An arginine, perched on a loop between helices, marks the site studied here on a DUF3263 domain-containing protein from Microbacterium. The binder is an antibody Fv.

Target sequence: MAELKAPALLDFEARWGHHTGAKELAIMDDLDMRPARYYQLLTRAARSLDGIAHDPMTCRRVRDETATAA

Starting design: VH: QVQLQQPGAELVKPGASVKLSCKASGYVFLDSGLNWVKQRPGQGLEWIGNIYVLIGLKNYNERFKSKATLTVDTSSSTAYMQLSSLTSDDSAVYYCARMALYETTSHYWGQGTLVTVSA VL: EIVMTQAAPSVPVTPGESVSISCRSSKSLLSSNGGSALYWFLQRPGQSPQLLIYRDKGGASGVPDRFSGSGSGTAFTLRISRVEAEDVGVYYCLQLEERSDTFGAGTKLELK

Folding the sequences together gives this model.
Amino acid sequence: MAELKAPALLDFEARWGHHTGAKELAIMDDLDMRPARYYQLLTRAARSLDGIAHDPMTCRRVRDETATAA
Amino acid sequence: QVQLQQPGAELVKPGASVKLSCKASGYVFLDSGLNWVKQRPGQGLEWIGNIYVLIGLKNYNERFKSKATLTVDTSSSTAYMQLSSLTSDDSAVYYCARMALYETTSHYWGQGTLVTVSA
Amino acid sequence: EIVMTQAAPSVPVTPGESVSISCRSSKSLLSSNGGSALYWFLQRPGQSPQLLIYRDKGGASGVPDRFSGSGSGTAFTLRISRVEAEDVGVYYCLQLEERSDTFGAGTKLELK
Repeated sequence: MAELKAPALLDFEARWGHHTGAKELAIMDDLDMRPARYYQLLTRAARSLDGIAHDPMTCRRVRDETATAA
Repeated sequence: QVQLQQPGAELVKPGASVKLSCKASGYVFLDSGLNWVKQRPGQGLEWIGNIYVLIGLKNYNERFKSKATLTVDTSSSTAYMQLSSLTSDDSAVYYCARMALYETTSHYWGQGTLVTVSA
Repeated sequence: EIVMTQAAPSVPVTPGESVSISCRSSKSLLSSNGGSALYWFLQRPGQSPQLLIYRDKGGASGVPDRFSGSGSGTAFTLRISRVEAEDVGVYYCLQLEERSDTFGAGTKLELK
């Protein structure tokens, strides 16, 4: 399966925000991926030049949230 | 074979704290959220909170935000819940559970730990 | 917070009969794919809860097909056909739509 690109991941993240059960279902249903994979890709996208150029506010929130998980 | 191993019982004094463990085996510990649920004798189930280990995200039921603290030790695949300032209202069975929303084979419950708060 | 209501605290049944257990939510649980973030659990005496129905209609692995879920949005029903003695216990609905998950108060299935 082709991976989603950073803009698409960040658009999804901006729509759904903080992780909830509903977001978990939407990741599976709408993106056809497991939540762990989604967050792997999202973390990468939020640190990428393309991602930051696309949605700097969402990237900042994701970086702030994932910095304590590292 | 998925397992969530919990100690069977904890006897604690009022005002003290207790740290309950939940050791996971048989699945990727980081793959989904781990939930904690309280059940007082003869009562229903109350969701306390969960932790999504991969992203370090914790969610708490507002009723339990000042009572419970969720942590993990990834090297031992063990989740912990600390209950503080114990009272008799905290006497209950506490379950840990893997409750993934998207697959039926991802739902597993521990056997629960009976916490008894007694002078 | 979404409040889950199971109006019947208990339902008596004779083995071989069919029964329905109801659950209502204070807000819609409809997901983007048209299903609902509603789950049914059975807790048999002395045991941990067991998943029966996921996403309001899907039978969990190893659960007999005589257990089925129906409903949508805010009103949900668990149907149990040809009740057996092993079905005795407390049935809980659970919503997973918001950050704070919520159980119903439970409905105890009792043999007459």

Nothing is measured in a lab: every structure is computed, and every effect is judged from the predicted interface. Binder residues carry HC (heavy chain) or LC (light chain), while unprefixed residues are the target's. Numbering is sequential along each chain. Each trial modifies the template, the best design so far.

Problem 1. Claim: the HC p.Leu57Val, HC p.Tyr102Lys variant is predicted to bind better than the template. Agree or disagree?

Solution. Disagree; it is predicted to be about equal. In CDR-H2, HC Leu57 rests on His19, which the shorter valine only grazes. In CDR-H3, HC Tyr102 lies against Glu24, Met28, Arg34 and Pro35, hydrogen-bonding to Arg34. Lysine keeps Met28 and forms a salt bridge with Asp29, while HC Glu103 loses its bridge to Arg34. Gains and losses may cancel.

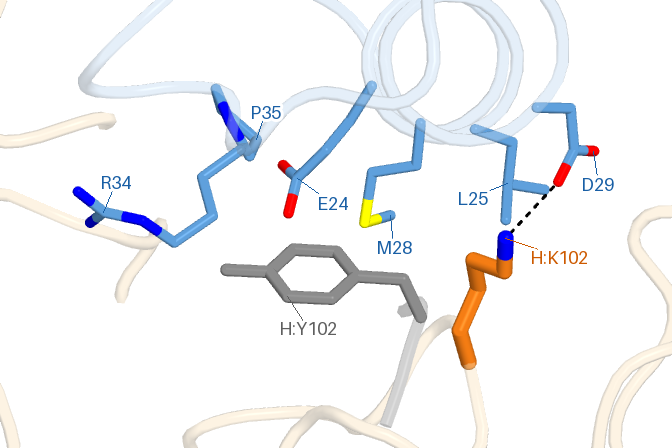
HC p.Tyr102Lys near Met28, Asp29 and Arg34, with the old side chain gray, the new one orange and target residues blue. Throughout, dashed lines are the polar contacts of just the one model drawn; some don't hold up in repeat predictions, and the text doesn't count them.

Problem 2. I'm planning to introduce HC p.Asn59Asp and LC p.Arg99Phe. What happens to predicted binding?

Solution. It decreases. HC Asn59 and LC Arg99, in CDR-L3, both hydrogen-bond to His18, and the arginine also lies along His18 and Thr20. The variant has no reliable pose, but disturbing both partners of His18 plausibly costs.

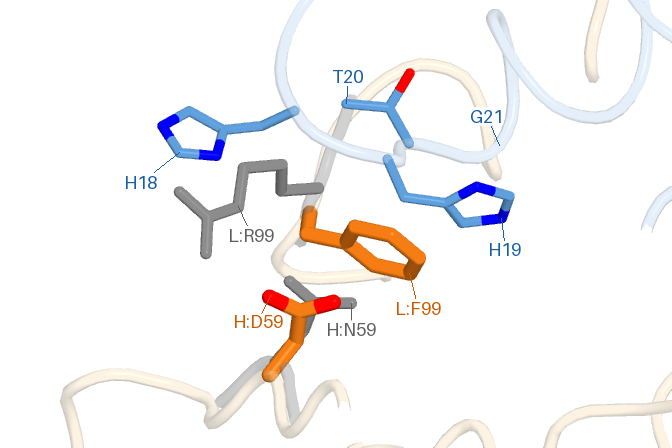
LC p.Arg99Phe and HC p.Asn59Asp beside His18, His19 and Thr20.

Problem 3. If you tried HC p.Tyr52His with LC p.Ala37Asp, what predicted outcome would you anticipate?

Solution. A decline. HC Tyr52, in CDR-H2, touches His19 and hydrogen-bonds to Glu24, while LC Ala37, in CDR-L1, brushes Leu25. The new pose is uncertain. A smaller, more polar ring or a charge beside leucine could be responsible.

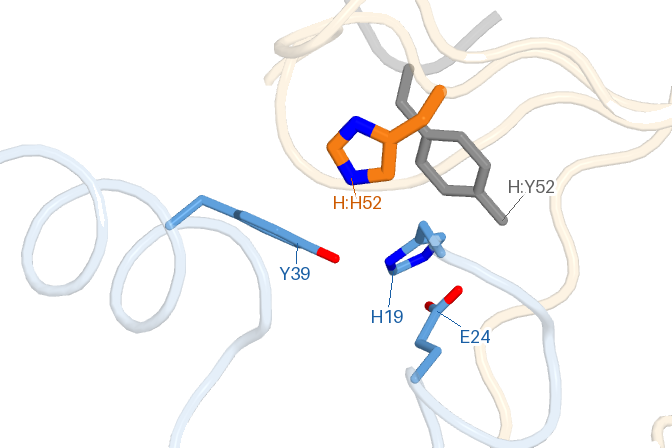
HC p.Tyr52His with His19, Glu24 and Tyr39.

Problem 4. Claim: LC p.Glu97Pro with LC p.Arg99Ala improves predicted binding. Agree or disagree?

Solution. Disagree; the prediction is about level. LC Glu97 skims Thr20 and Ala22, and proline skims Gly21. Alanine abandons the arginine's hold on His18 and Thr20, while CDR-H2 finds Pro35, Tyr39 and Gln40. That hold appears dispensable here.

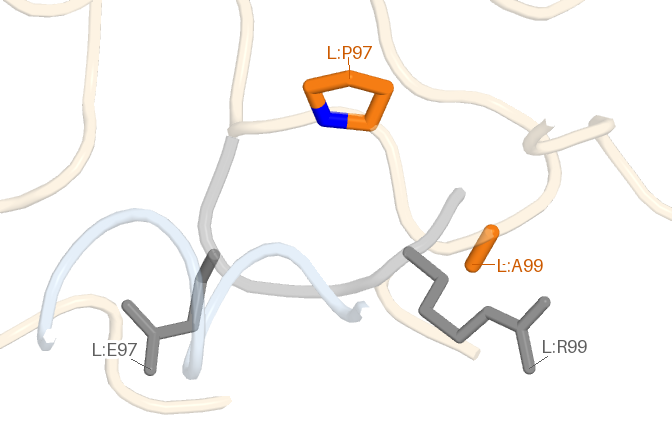
LC p.Arg99Ala and LC p.Glu97Pro, with the old binder overlaid on the new pose and no target residue near enough to draw.

Problem 5. Suppose I introduce LC p.Arg55Asp and LC p.Leu96His. What happens to predicted binding?

Solution. It falls. LC Arg55, in CDR-L2, leans on Leu25 and pairs with Asp29, while LC Leu96 bonds backbone to backbone with Ala22. No dependable pose emerges, but aspartate facing Asp29 would turn attraction into repulsion.

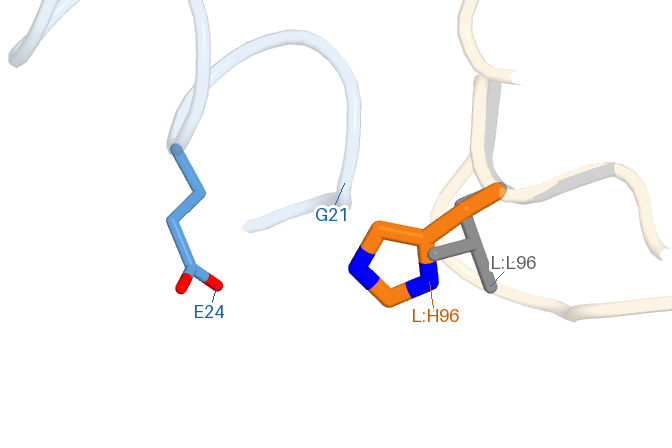
LC p.Leu96His near Gly21 and Glu24, overlaid on the template's pose.

Problem 6. What would you anticipate from HC p.Tyr52Thr with LC p.Arg55Ala?

Solution. A predicted decline. Threonine lacks the ring that meets His19, and alanine cannot pair with Asp29. With the pose unresolved, either loss could explain it.

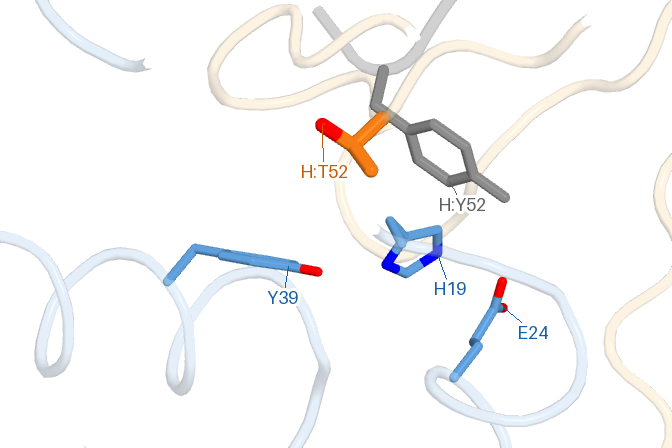
HC p.Tyr52Thr with His19, Glu24 and Tyr39.

Problem 7. Claim: HC p.Tyr52Phe with LC p.Arg99Ala is predicted to beat the template. Agree or disagree?

Solution. Disagree; they come out about equal. Phenylalanine keeps the ring but drops the hydroxyl that can bond to Glu24, and alanine removes a partner of His18. Both interactions seem expendable, although the pose is uncertain.

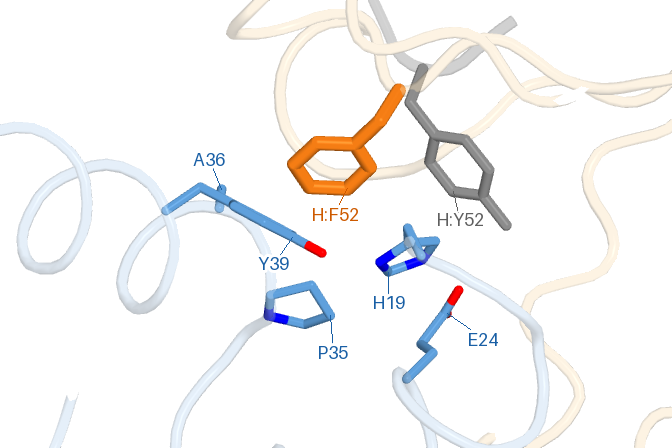
HC p.Tyr52Phe among His19, Glu24, Pro35 and Tyr39.

Problem 8. I'm planning HC p.Tyr52Phe and HC p.Tyr102Phe. What happens to predicted binding?

Solution. It stays put. Both rings survive without the hydroxyls available to Glu24 and Arg34. There is no trustworthy pose to inspect, but neither hydroxyl appears essential.

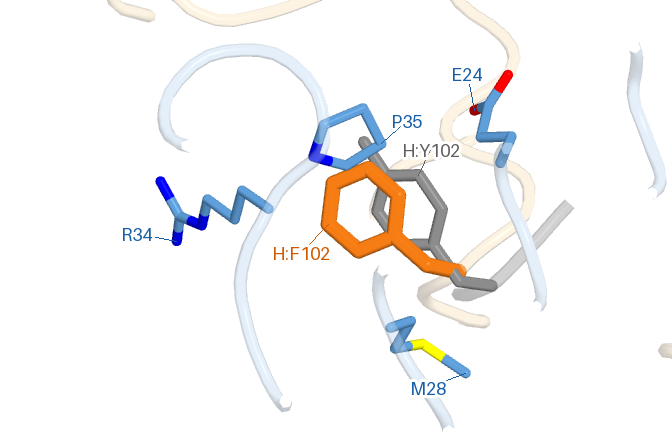
HC p.Tyr102Phe with Glu24, Met28, Arg34 and Pro35.

Problem 9. If you tried HC p.Leu57His with LC p.Ser32Lys, what would you anticipate?

Solution. A large predicted improvement, and this variant becomes the template. Where leucine merely touches His19, histidine nestles against His18 and His19 and hydrogen-bonds to the His19 backbone and Glu65. In CDR-L1, lysine turns serine's hydrogen bond with Asp30 into a salt bridge. HC Lys58 gains a backbone bond to His18, though HC Asp31 loses its bridge to Arg34. Both replacements suit their polar surroundings, and their contributions cannot be separated.

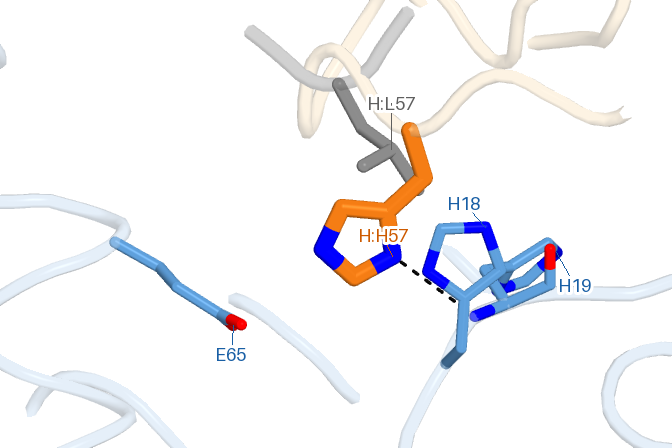
HC p.Leu57His with His18, His19 and Glu65.

Problem 10. Claim: HC p.Tyr52Phe with LC p.Ala37Gly improves predicted binding. Agree or disagree?

Solution. Disagree; it is predicted to be far worse. Phenylalanine stays against His19 and Thr20 but loses tyrosine's bond to the Gly21 backbone, and glycine gives up a light touch on Leu25. The pose shifts, pulling HC His57 off the histidine pair. Since phenylalanine is tolerated earlier, glycine's flexibility is a suspect, though the hydroxyl may matter in this template.

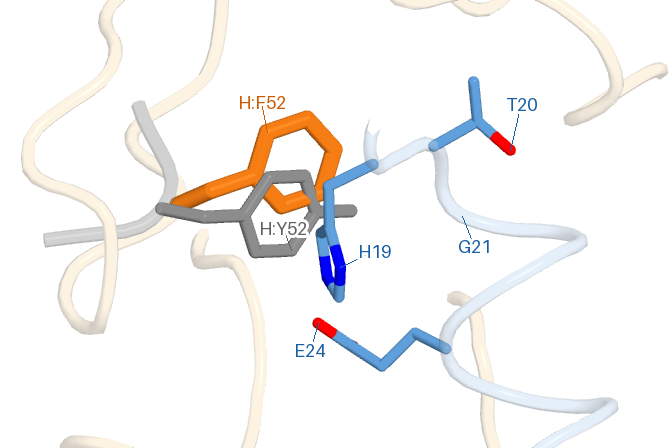
HC p.Tyr52Phe with His19, Thr20, Gly21 and Glu24.

Problem 11. Suppose I introduce HC p.Lys58Ile and HC p.Tyr102Phe. What happens to predicted binding?

Solution. It decreases. HC position 58 loses its backbone bond to His18, and the HC 102 ring moves from Glu24 and Pro35 toward Asp32 and Met33. In the shifted pose, HC His57 releases His19 and Glu65. Isoleucine can still make backbone bonds, so the loss may reflect a displaced loop.

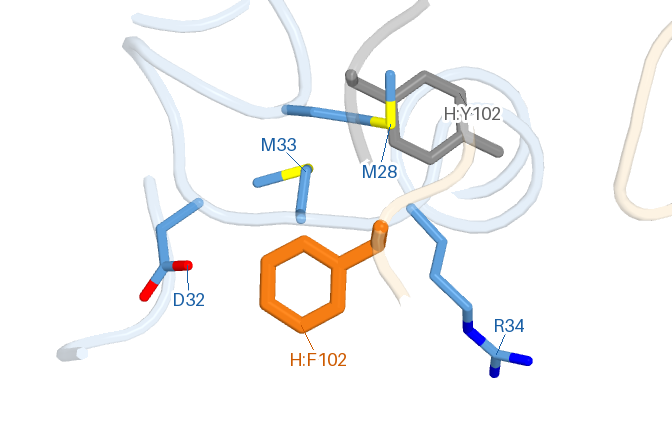
HC p.Tyr102Phe near Met28, Asp32, Met33 and Arg34, with the old binder overlaid on the new pose.

Problem 12. What would you anticipate from HC p.Tyr52Asn with HC p.Lys58Ile?

Solution. A large predicted decline. Asparagine removes the ring lying on His19 and Thr20, and isoleucine again alters the residue whose backbone holds His18. Without a reliable pose, weakened CDR-H2 support is only an inference.

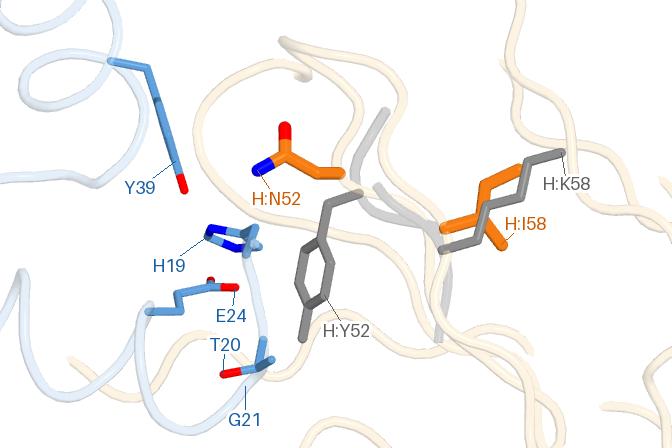
HC p.Tyr52Asn and HC p.Lys58Ile with His19, Thr20, Gly21 and Tyr39.

Problem 13. Claim: HC p.Gly33Thr with HC p.Val53Pro is predicted to bind better. Agree or disagree?

Solution. Agree, and both replacements enter the template. In CDR-H1, glycine makes no lasting contact, whereas threonine hydrogen-bonds to Glu24. Neither valine nor proline engages the target, though proline may stiffen CDR-H2. HC Asp31 gains Ala36, and HC Tyr52 trades Thr20 for Tyr39. Either replacement could drive the gain.

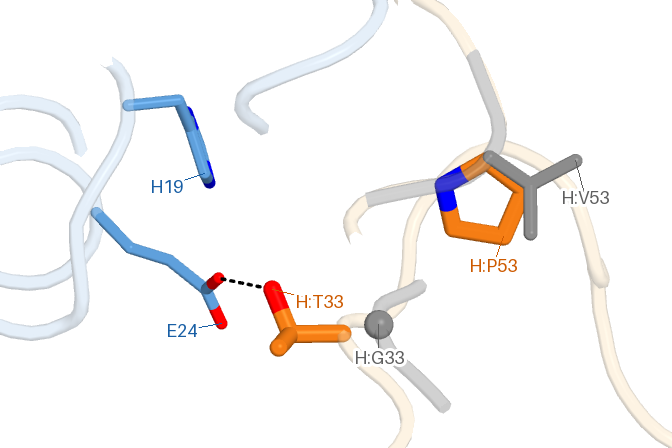
HC p.Gly33Thr and HC p.Val53Pro with His19 and Glu24.

Problem 14. I'm planning HC p.Tyr52Phe and HC p.Tyr102Lys. What happens to predicted binding?

Solution. It increases, giving a new template. Phenylalanine retains His19, Pro35 and Tyr39, shedding a bond to the Ala36 backbone. Lysine exchanges Met28 and Arg34 for a salt bridge with Asp29, and HC Thr33 adds bonds to His19 and Glu24. Neither replacement features in an earlier gain, so their value probably depends on context.

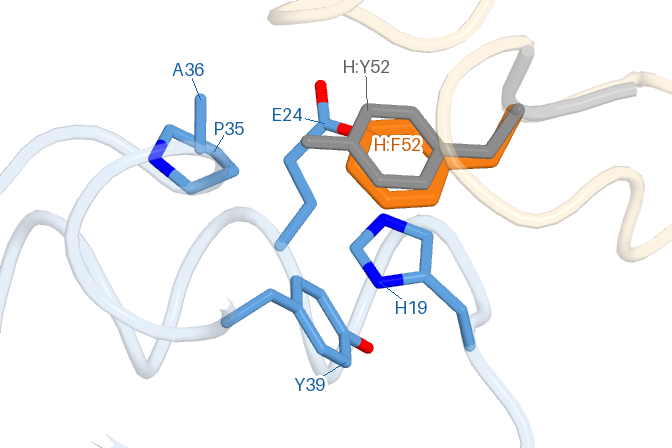
HC p.Tyr52Phe among His19, Pro35, Ala36 and Tyr39.

Problem 15. If you tried LC p.Ser31Tyr with LC p.Gly35Lys, what would you anticipate?

Solution. Essentially no predicted change. Neither original CDR-L1 residue engages the target. Tyrosine reaches Trp16, Ala26 and Asp30, hydrogen-bonding to the last, while the new lysine finds no partner. LC Lys32 swaps Arg15 for Asp30, and LC Asn33 loses its Asp30 bond, perhaps offsetting the gains.

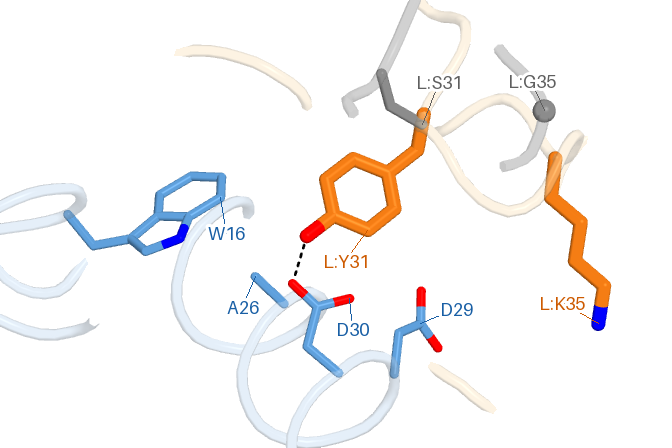
LC p.Ser31Tyr and LC p.Gly35Lys with Trp16, Ala26, Asp29 and Asp30.

Problem 16. Claim: LC p.Gly35Lys with LC p.Leu96Ile improves predicted binding. Agree or disagree?

Solution. Disagree; it is predicted to be worse. Lysine now bridges to Asp29. Where leucine grazes Ala22, isoleucine bonds to it through the backbone and touches Gly21. However, HC His57 loses its hydrogen bonds to His18 and His19, and HC Leu54 leaves Tyr39, which may outweigh those additions.

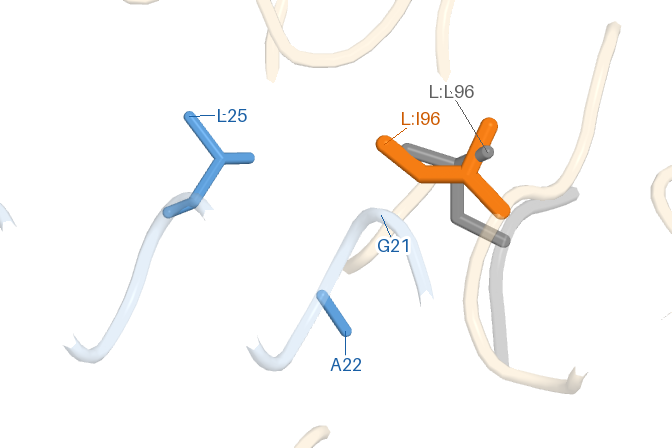
LC p.Leu96Ile near Gly21, Ala22 and Leu25, with the old binder overlaid on the new pose.

The best design is that of trial 14, predicted to bind far better than the start, with a confidently modelled interface. It carries HC p.Gly33Thr, HC p.Tyr52Phe, HC p.Val53Pro, HC p.Leu57His, HC p.Tyr102Lys and LC p.Ser32Lys.

Final design: VH: QVQLQQPGAELVKPGASVKLSCKASGYVFLDSTLNWVKQRPGQGLEWIGNIFPLIGHKNYNERFKSKATLTVDTSSSTAYMQLSSLTSDDSAVYYCARMALKETTSHYWGQGTLVTVSA VL: EIVMTQAAPSVPVTPGESVSISCRSSKSLLSKNGGSALYWFLQRPGQSPQLLIYRDKGGASGVPDRFSGSGSGTAFTLRISRVEAEDVGVYYCLQLEERSDTFGAGTKLELK

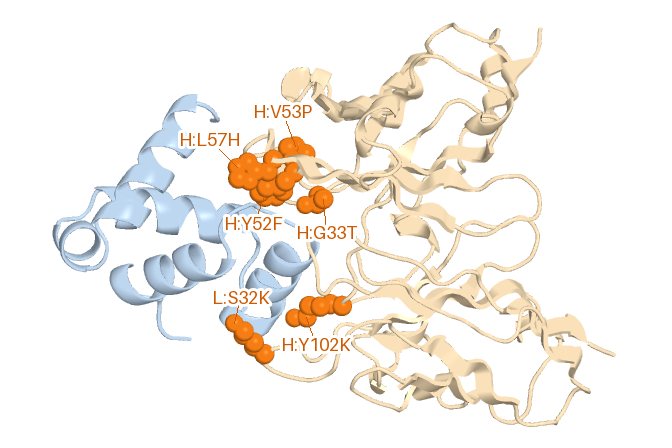
The final complex, with the target pale blue, the binder pale orange and side chains that differ from the start as orange spheres.

The predictions favor polar partners for His18 and His19, supplied by HC His57, HC Asn59 and the HC Lys58 backbone, plus a small hydrogen-bonding side chain at HC 33 for Glu24. Pro35, Ala36 and Tyr39 suit a hydrophobic surface: phenylalanine or tyrosine at HC 52, with HC Leu54 and HC Ile55 alongside. Charges are best matched, with HC Lys102 and LC Arg55 facing Asp29, HC Asp31 facing Arg34, and LC Lys32 near Arg15 and Asp30.

Because replacements come in pairs, the cautions are tentative. The predictions disfavor smaller polar residues at HC 52, isoleucine at HC 58, losing LC Arg55 or LC Ala37, and extra contacts that come at the expense of the grip on the histidine pair.